Scientist: The target is the cyclin-dependent kinases regulatory subunit: MGEDEGSKQIYYSDKYFDEQYEYRHVTLPRELLKQVPKTHLMSEEEWRSLGVQQSLGWVHYMIHEPEPHILLFRRPLSKDEQK

The starting minibinder has 94 residues: SAKLRRLRRMRRRYKRQLPQIAEEIEILKGSRDRRAAELARTGDPEVAGKIVRLNAMIARYQRWHAEFAAELVVTRAQVAAQEAAEGVEPEDDQ

Structure prediction before any mutation:
């Protein structure tokens, strides 16, 4: 019976979007919090090293200071995707 | 001093982030409004679920904005007090 706590899993929110970007929040287990940089936005290599698995093009674009284990990502949309 | 530099850095960070948070709230509200129109057209319960989750994110961002706004007020006071204590000229806070 796999009854692990949700705090051990990386959670990927529904995507939302505006005319230029799609957005996603990625919630890390709290155990990883100390590995999240507070002084810079993470590169692809850095957030993949924390275990985040998502397609190419996602950019860590803002630090969510009140809940730093929630990572804020966005990725450009093409104009065709907005039709 | 190190303390004053830290306080000024915190002030700059809050000032930079507050308009970004406000913009994200408006993006989320726009996305929710688009989902609401979709729900009216389709009646799809999956879309209703997305609206519930968007509203939760909006509330979280609004809380984040309120917390940073309150922290900026406090940090501005701390910067002013520390500048006075060290006898240094106030930094431009625009």
């Amino acid at each position: 019976m796999g009854e692990d706590e949700g705090s051990k899993q990386i959670y990927y929110s529904d995507k939302y979007f505006d005319e230029q970007y799609e957005y996603r929040h990625v919630t890390l287990p709290r155990e990883l919090l100390k590995q999240v940089p507070k002084t810079h936005l993470m590169s692809e290599e850095e957030w993949r090293s924390l275990g985040v698995q998502q397609s190419l093009g996602w950019v860590h674009y803002m630090i969510h200071e009140p809940e730093p284990h929630i990572l804020l990502f966005r990725r450009p949309l093409s104009k065709d995707e907005q039709k | 001093s190190a303390k004053l530099r830290r306080l000024r850095r915190m002030r700059r960070r809050y000032k930079r982030q507050l308009p970004q948070i406000a913009e994200e709230i408006e993006i989320l509200k726009g996305s929710r409004d688009r989902r609401a129109a979709e729900l009216a057209r389709t009646g799809d319960p999956e879309v209703a679920g997305k609206i519930v989750r968007l509203n939760a994110m909006i509330a979280r961002y609004q809380r984040w904005h309120a917390e940073f706004a309150a922290e900026l007020v406090v940090t501005r006071a701390q910067v002013a007090a520390q500048e006075a204590a060290e006898g240094v000229e106030p930094e431009d806070d625009q």

What is the site like?

Colleague: Target Tyr23, His25, Ile70 and Leu72 lie in strands. Loops spanning Ser13 to Asp18 and Tyr61 to Glu67 mix aromatic, nonpolar and acidic side chains. All the structures and binding effects here are computed, and none is measured.

Scientist: What does Arg13Met + Trp64Tyr do to the binder?

Colleague: It ranks far higher than the start and becomes the working design. The start has no reliable placement on the target. Now Met13, in helix 1, rests against target Glu65. Tyr64, in helix 2, meets target His64, Pro66 and Glu67, hydrogen bonding to the last. Neither change can be credited alone.

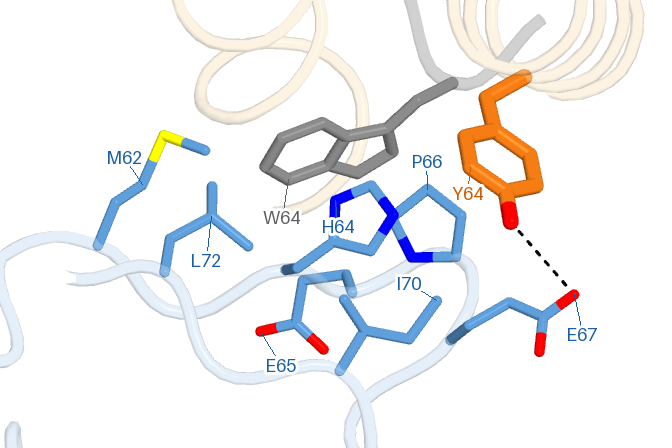
Trp64Tyr, with the old side chain gray, the new one orange and target residues, including His64, Pro66 and Glu67, blue. Each close-up shows one of several predicted models, with close polar atoms joined by dashes; a bond that most other predictions lack is treated as absent in the text.

Scientist: And Glu24Asp + Arg34Phe, in helix 1?

Colleague: That design ranks far worse. Glu24 hydrogen bonds to target Tyr16 and Tyr61, and Arg34 to the backbone of target Phe17, whereas the variant cannot be placed with confidence. Aspartate has less reach and phenylalanine's ring cannot donate that bond, so either could be responsible.

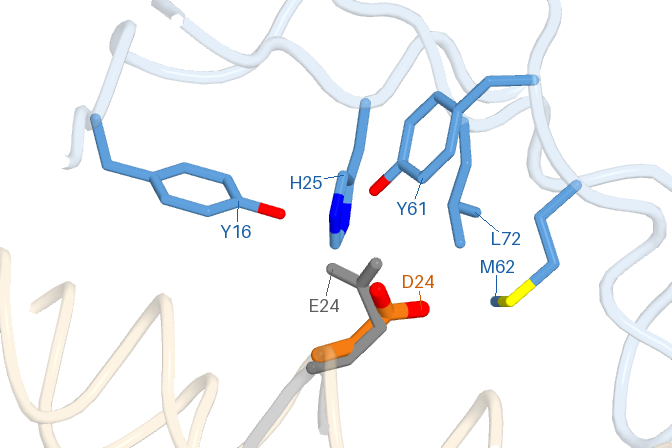
Glu24Asp laid onto the earlier pose, near target Tyr16, Tyr61 and Met62.

Scientist: How about Arg35Met + Arg53Leu, one in each helix?

Colleague: It is a poorer predicted binder. Arg35 only grazes the target, and Met35 makes no lasting contact. Arg53 forms a salt bridge with target Asp14, which leucine merely brushes. Losing that charge pair is a plausible cause, although binder Arg34 gains one with target Glu19.

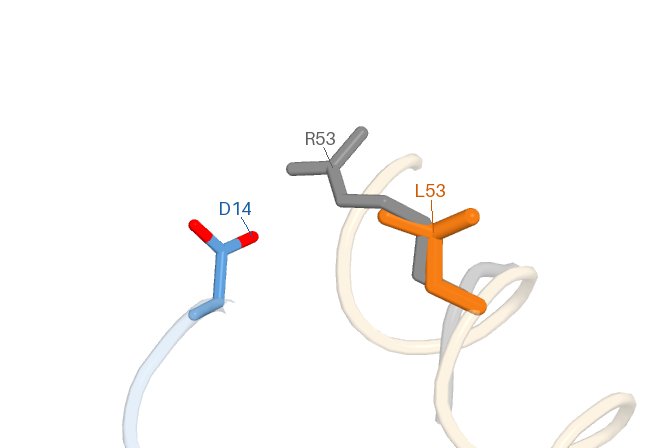
Arg53Leu beside target Asp14.

Scientist: What follows from Ser31Asp, in helix 1?

Colleague: The predicted effect is strongly negative. Ser31 sits against target Tyr16 and hydrogen bonds to the Phe17 backbone. With aspartate, the binding pose becomes uncertain. A larger, charged group may be hard to fit so close to the loop.

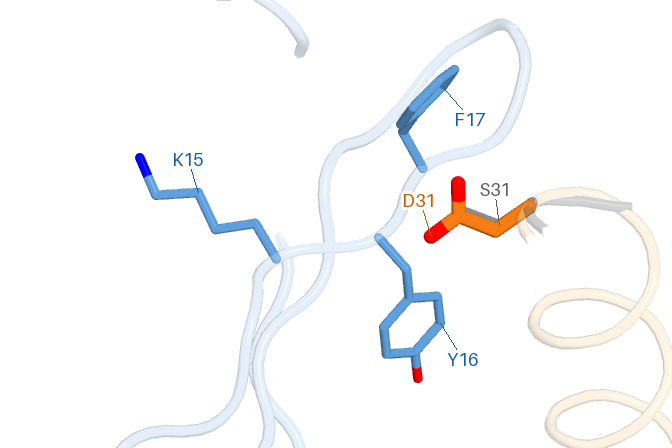
Ser31Asp laid onto the earlier pose, with target Lys15, Tyr16 and Phe17.

Scientist: And Arg16Glu, earlier in that helix?

Colleague: It ranks lower. Arginine's salt bridge to target Glu65 disappears, and glutamate, being acidic itself, cannot replace it. Binder Ile21 and Glu24 also lose packing, suggesting that the bridge helps seat the helix.

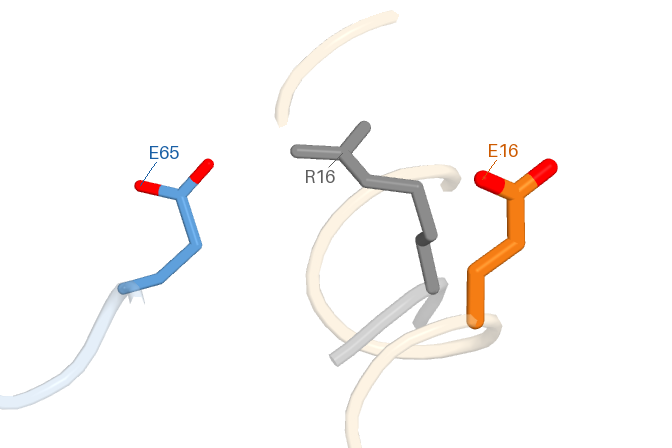
Arg16Glu beside target Glu65.

Scientist: What about Met57Lys, in helix 2?

Colleague: This is a much poorer predicted binder. Methionine lies against target Tyr16 and His25, while the lysine design has no dependable pose. Burying a charge against those rings is probably costly.

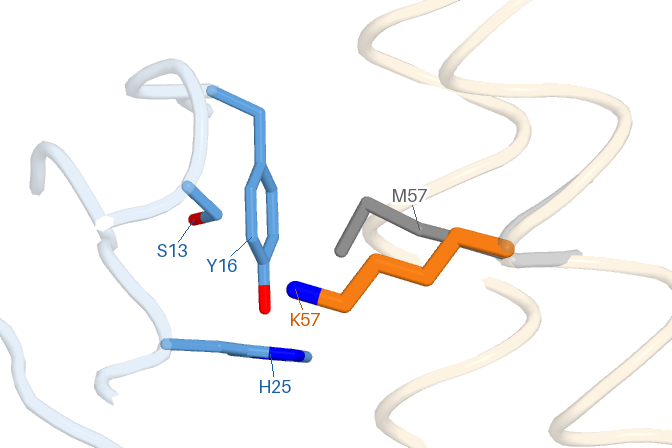
Met57Lys laid onto the earlier pose, with target Ser13, Tyr16 and His25.

Scientist: How does Arg16His compare with the working design?

Colleague: It ranks far lower. The bridge to target Glu65 goes again, and binder Glu24 loses touch with target Leu72. Histidine is shorter and mostly neutral, but the contacts do not explain why it fares worse than glutamate.

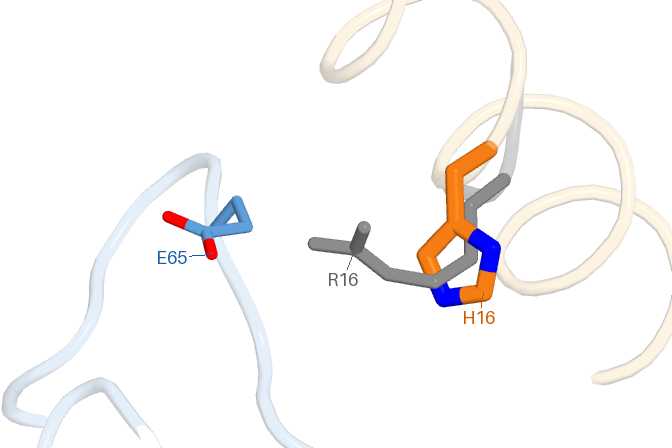
Arg16His beside target Glu65.

Scientist: And Tyr61Gly, in the binder's second helix?

Colleague: The predicted effect is large and negative. The tyrosine hydrogen bonds to target His25 and leans on both His25 and His64. With glycine, no convincing pose emerges. It leaves no side chain to fill that space and also tends to destabilize helices.

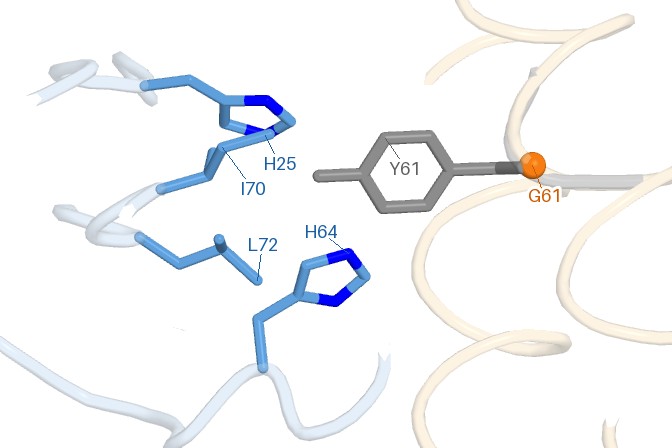
Tyr61Gly laid onto the earlier pose, near target His25 and His64.

Scientist: What does Leu28Met do, in helix 1?

Colleague: It gives a far better predicted binder, which becomes the working design. Both side chains contact target Tyr16, so the contacts alone do not explain the gain. Unbranched, flexible methionine may fit the ring more comfortably.

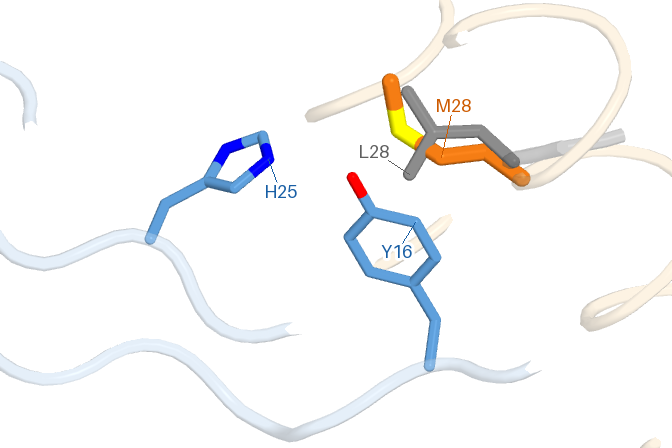
Leu28Met with target Tyr16 and His25.

Scientist: And Glu24Val, one turn away?

Colleague: It ranks better and is carried forward. Valine gives up the hydrogen bonds to target Tyr16 and Tyr61 but stays against Met62, while binder Ile21 gains contact with target His64. Perhaps those bonds do not repay the cost of partly burying glutamate's charge.

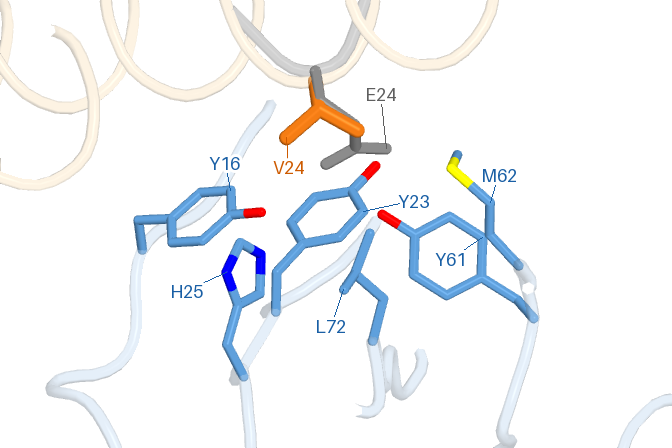
Glu24Val among target Tyr16, Tyr61, Met62 and Leu72.

Scientist: What about Gln17Met + Lys50Arg?

Colleague: The pair ranks much worse. Gln17, in helix 1, hydrogen bonds to the backbone of target Ile63 and Glu65. Methionine touches target Glu65 and Pro66 but lacks the amide for those bonds, and binder Ile21, Tyr61 and Tyr64 lose some packing. Position 50, in helix 2, only skims target Asp14 either way, so Gln17Met is the likelier cause, though it is not isolated.

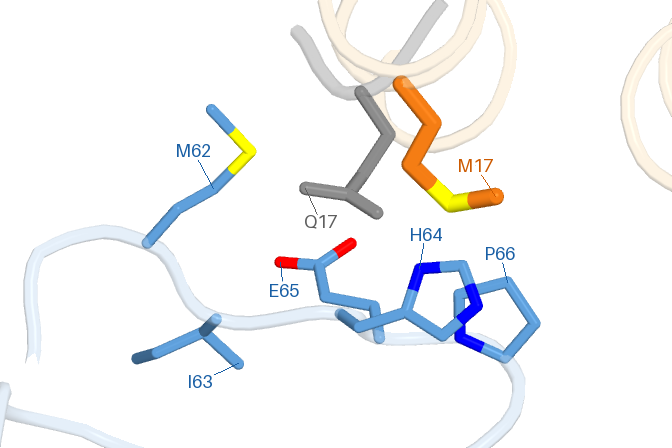
Gln17Met along the target loop from Met62 to Pro66.

Scientist: And Ser31Ala + Arg35Phe, both in helix 1?

Colleague: The predicted effect is about neutral, so the working design stays. Alanine keeps contact with target Tyr16 but loses the bond to the Phe17 backbone. Phe35 reaches target Tyr16, where arginine contributed little, and binder Val24 and Arg34 gain contacts. The gains may offset the loss.

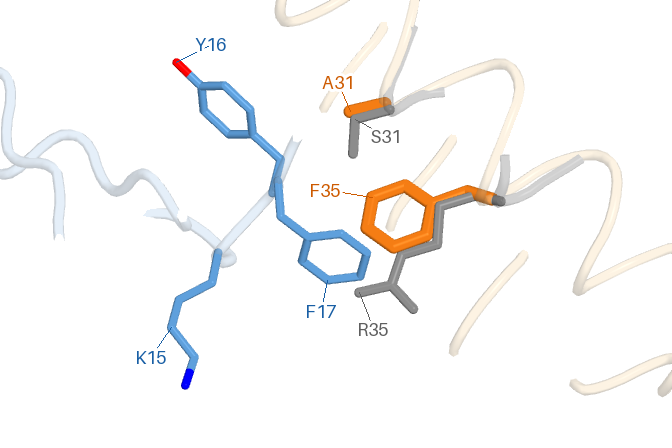
Ser31Ala + Arg35Phe with target Lys15, Tyr16 and Phe17.

Scientist: How does Phe68His fare, in helix 2?

Colleague: It is a far poorer predicted binder. Phenylalanine covers target Glu65 and Pro66, while the smaller, more polar histidine keeps only Pro66. Binder Gln17 also loses its hydrogen bonds to that loop, and Ile21 its contact with the proline. The nonpolar ring may support this whole arrangement.

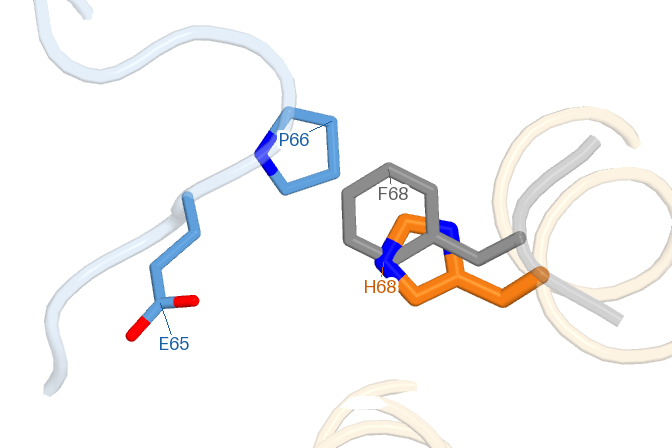
Phe68His with target Glu65 and Pro66.

Scientist: And Lys50Tyr?

Colleague: It ranks about the same and is not kept. Lysine hardly reaches target Asp14, whereas tyrosine rests on it and hydrogen bonds to the Lys15 backbone. Binder Arg53 stops packing against that aspartate, however, so this may simply be a trade.

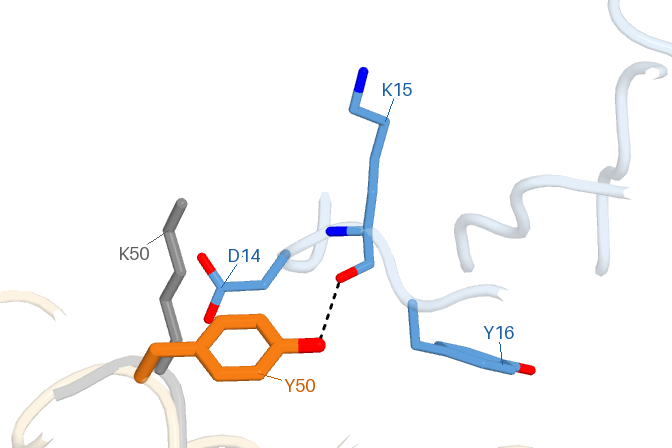
Lys50Tyr with target Asp14, Lys15 and Tyr16.

Scientist: What comes of Arg34Ala + Tyr61Ser?

Colleague: The predicted effect is negative. Ala34 still touches target Phe17, but Ser61 loses the tyrosine's contacts with target His25 and His64. Binder Ile21 and Tyr64 also lose target His64. A hydroxyl without the ring's reach seems insufficient, though Arg34Ala may contribute.

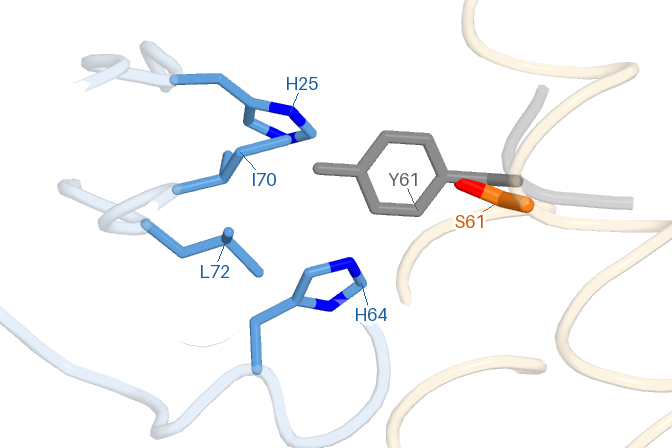
Tyr61Ser near target His25 and His64.

Scientist: And Gln20Ile, in helix 1?

Colleague: That design ranks much lower. Both residues lie against target Met62, and binder Ile21 loses contact with target His64. Branched isoleucine might shift the local fit, but the contacts hardly account for so large a drop.

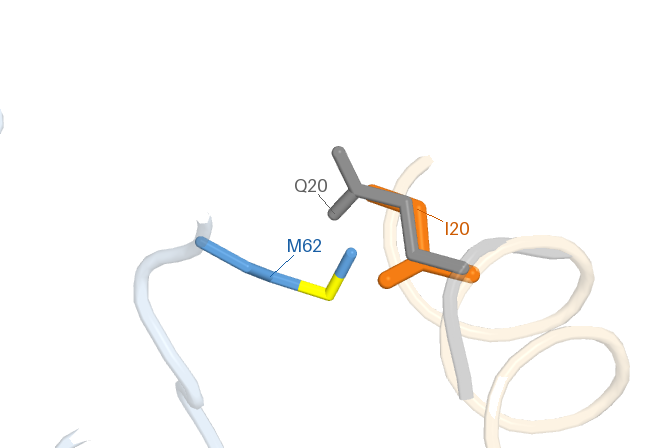
Gln20Ile beside target Met62.

Scientist: What about Met28Trp?

Colleague: It ranks far worse. Methionine fits against target Tyr16, but the tryptophan design has no trustworthy placement. Since leucine and methionine are both accommodated, the rigid double ring is probably too bulky.

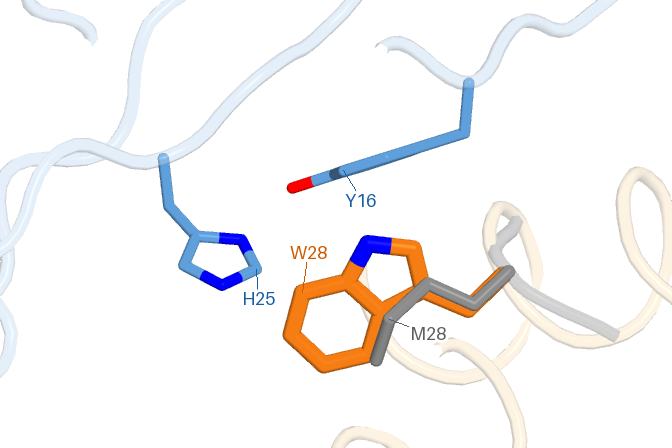
Met28Trp laid onto the earlier pose, with target Tyr16 and His25.

Scientist: Which design ranks highest overall?

Colleague: The one carrying Arg13Met + Glu24Val + Leu28Met + Trp64Tyr, a far better predicted binder than the start: SAKLRRLRRMRRMYKRQLPQIAEVIEIMKGSRDRRAAELARTGDPEVAGKIVRLNAMIARYQRYHAEFAAELVVTRAQVAAQEAAEGVEPEDDQ

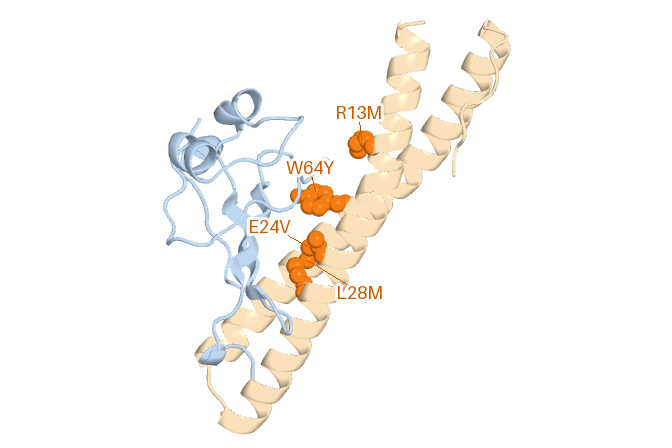
The final complex, with the target pale blue, the binder pale orange and side chains that differ from the start as orange spheres.

Scientist: So what does this target want from a binder?

Colleague: The predictions favor a nonpolar center with polar anchors around it. Binder Ile27, Met28, Leu54 and Met57 gather around target Tyr16, with small Ser31 alongside. Methionine is the preferred residue of those tried at 28, and valine outranks glutamate at 24, against target Met62.

Aromatic side chains are favored at binder positions 61, 64 and 68, covering target His25 and the loop from His64 to Glu67. Binder Gln17 supplies an amide for the target backbone, Met13 adds packing, and glutamine is preferred to isoleucine at 20. Binder Arg16, Arg53 and Arg60 pair with target Glu65, Asp14 and Glu67, respectively.

The predictions argue against aspartate at 31, lysine at 57, great bulk at 28, shrinking the side chains at 61 or 68, and giving up Arg16's salt bridge. Extra contacts at the rim, as at 35 and 50, need not improve the ranking.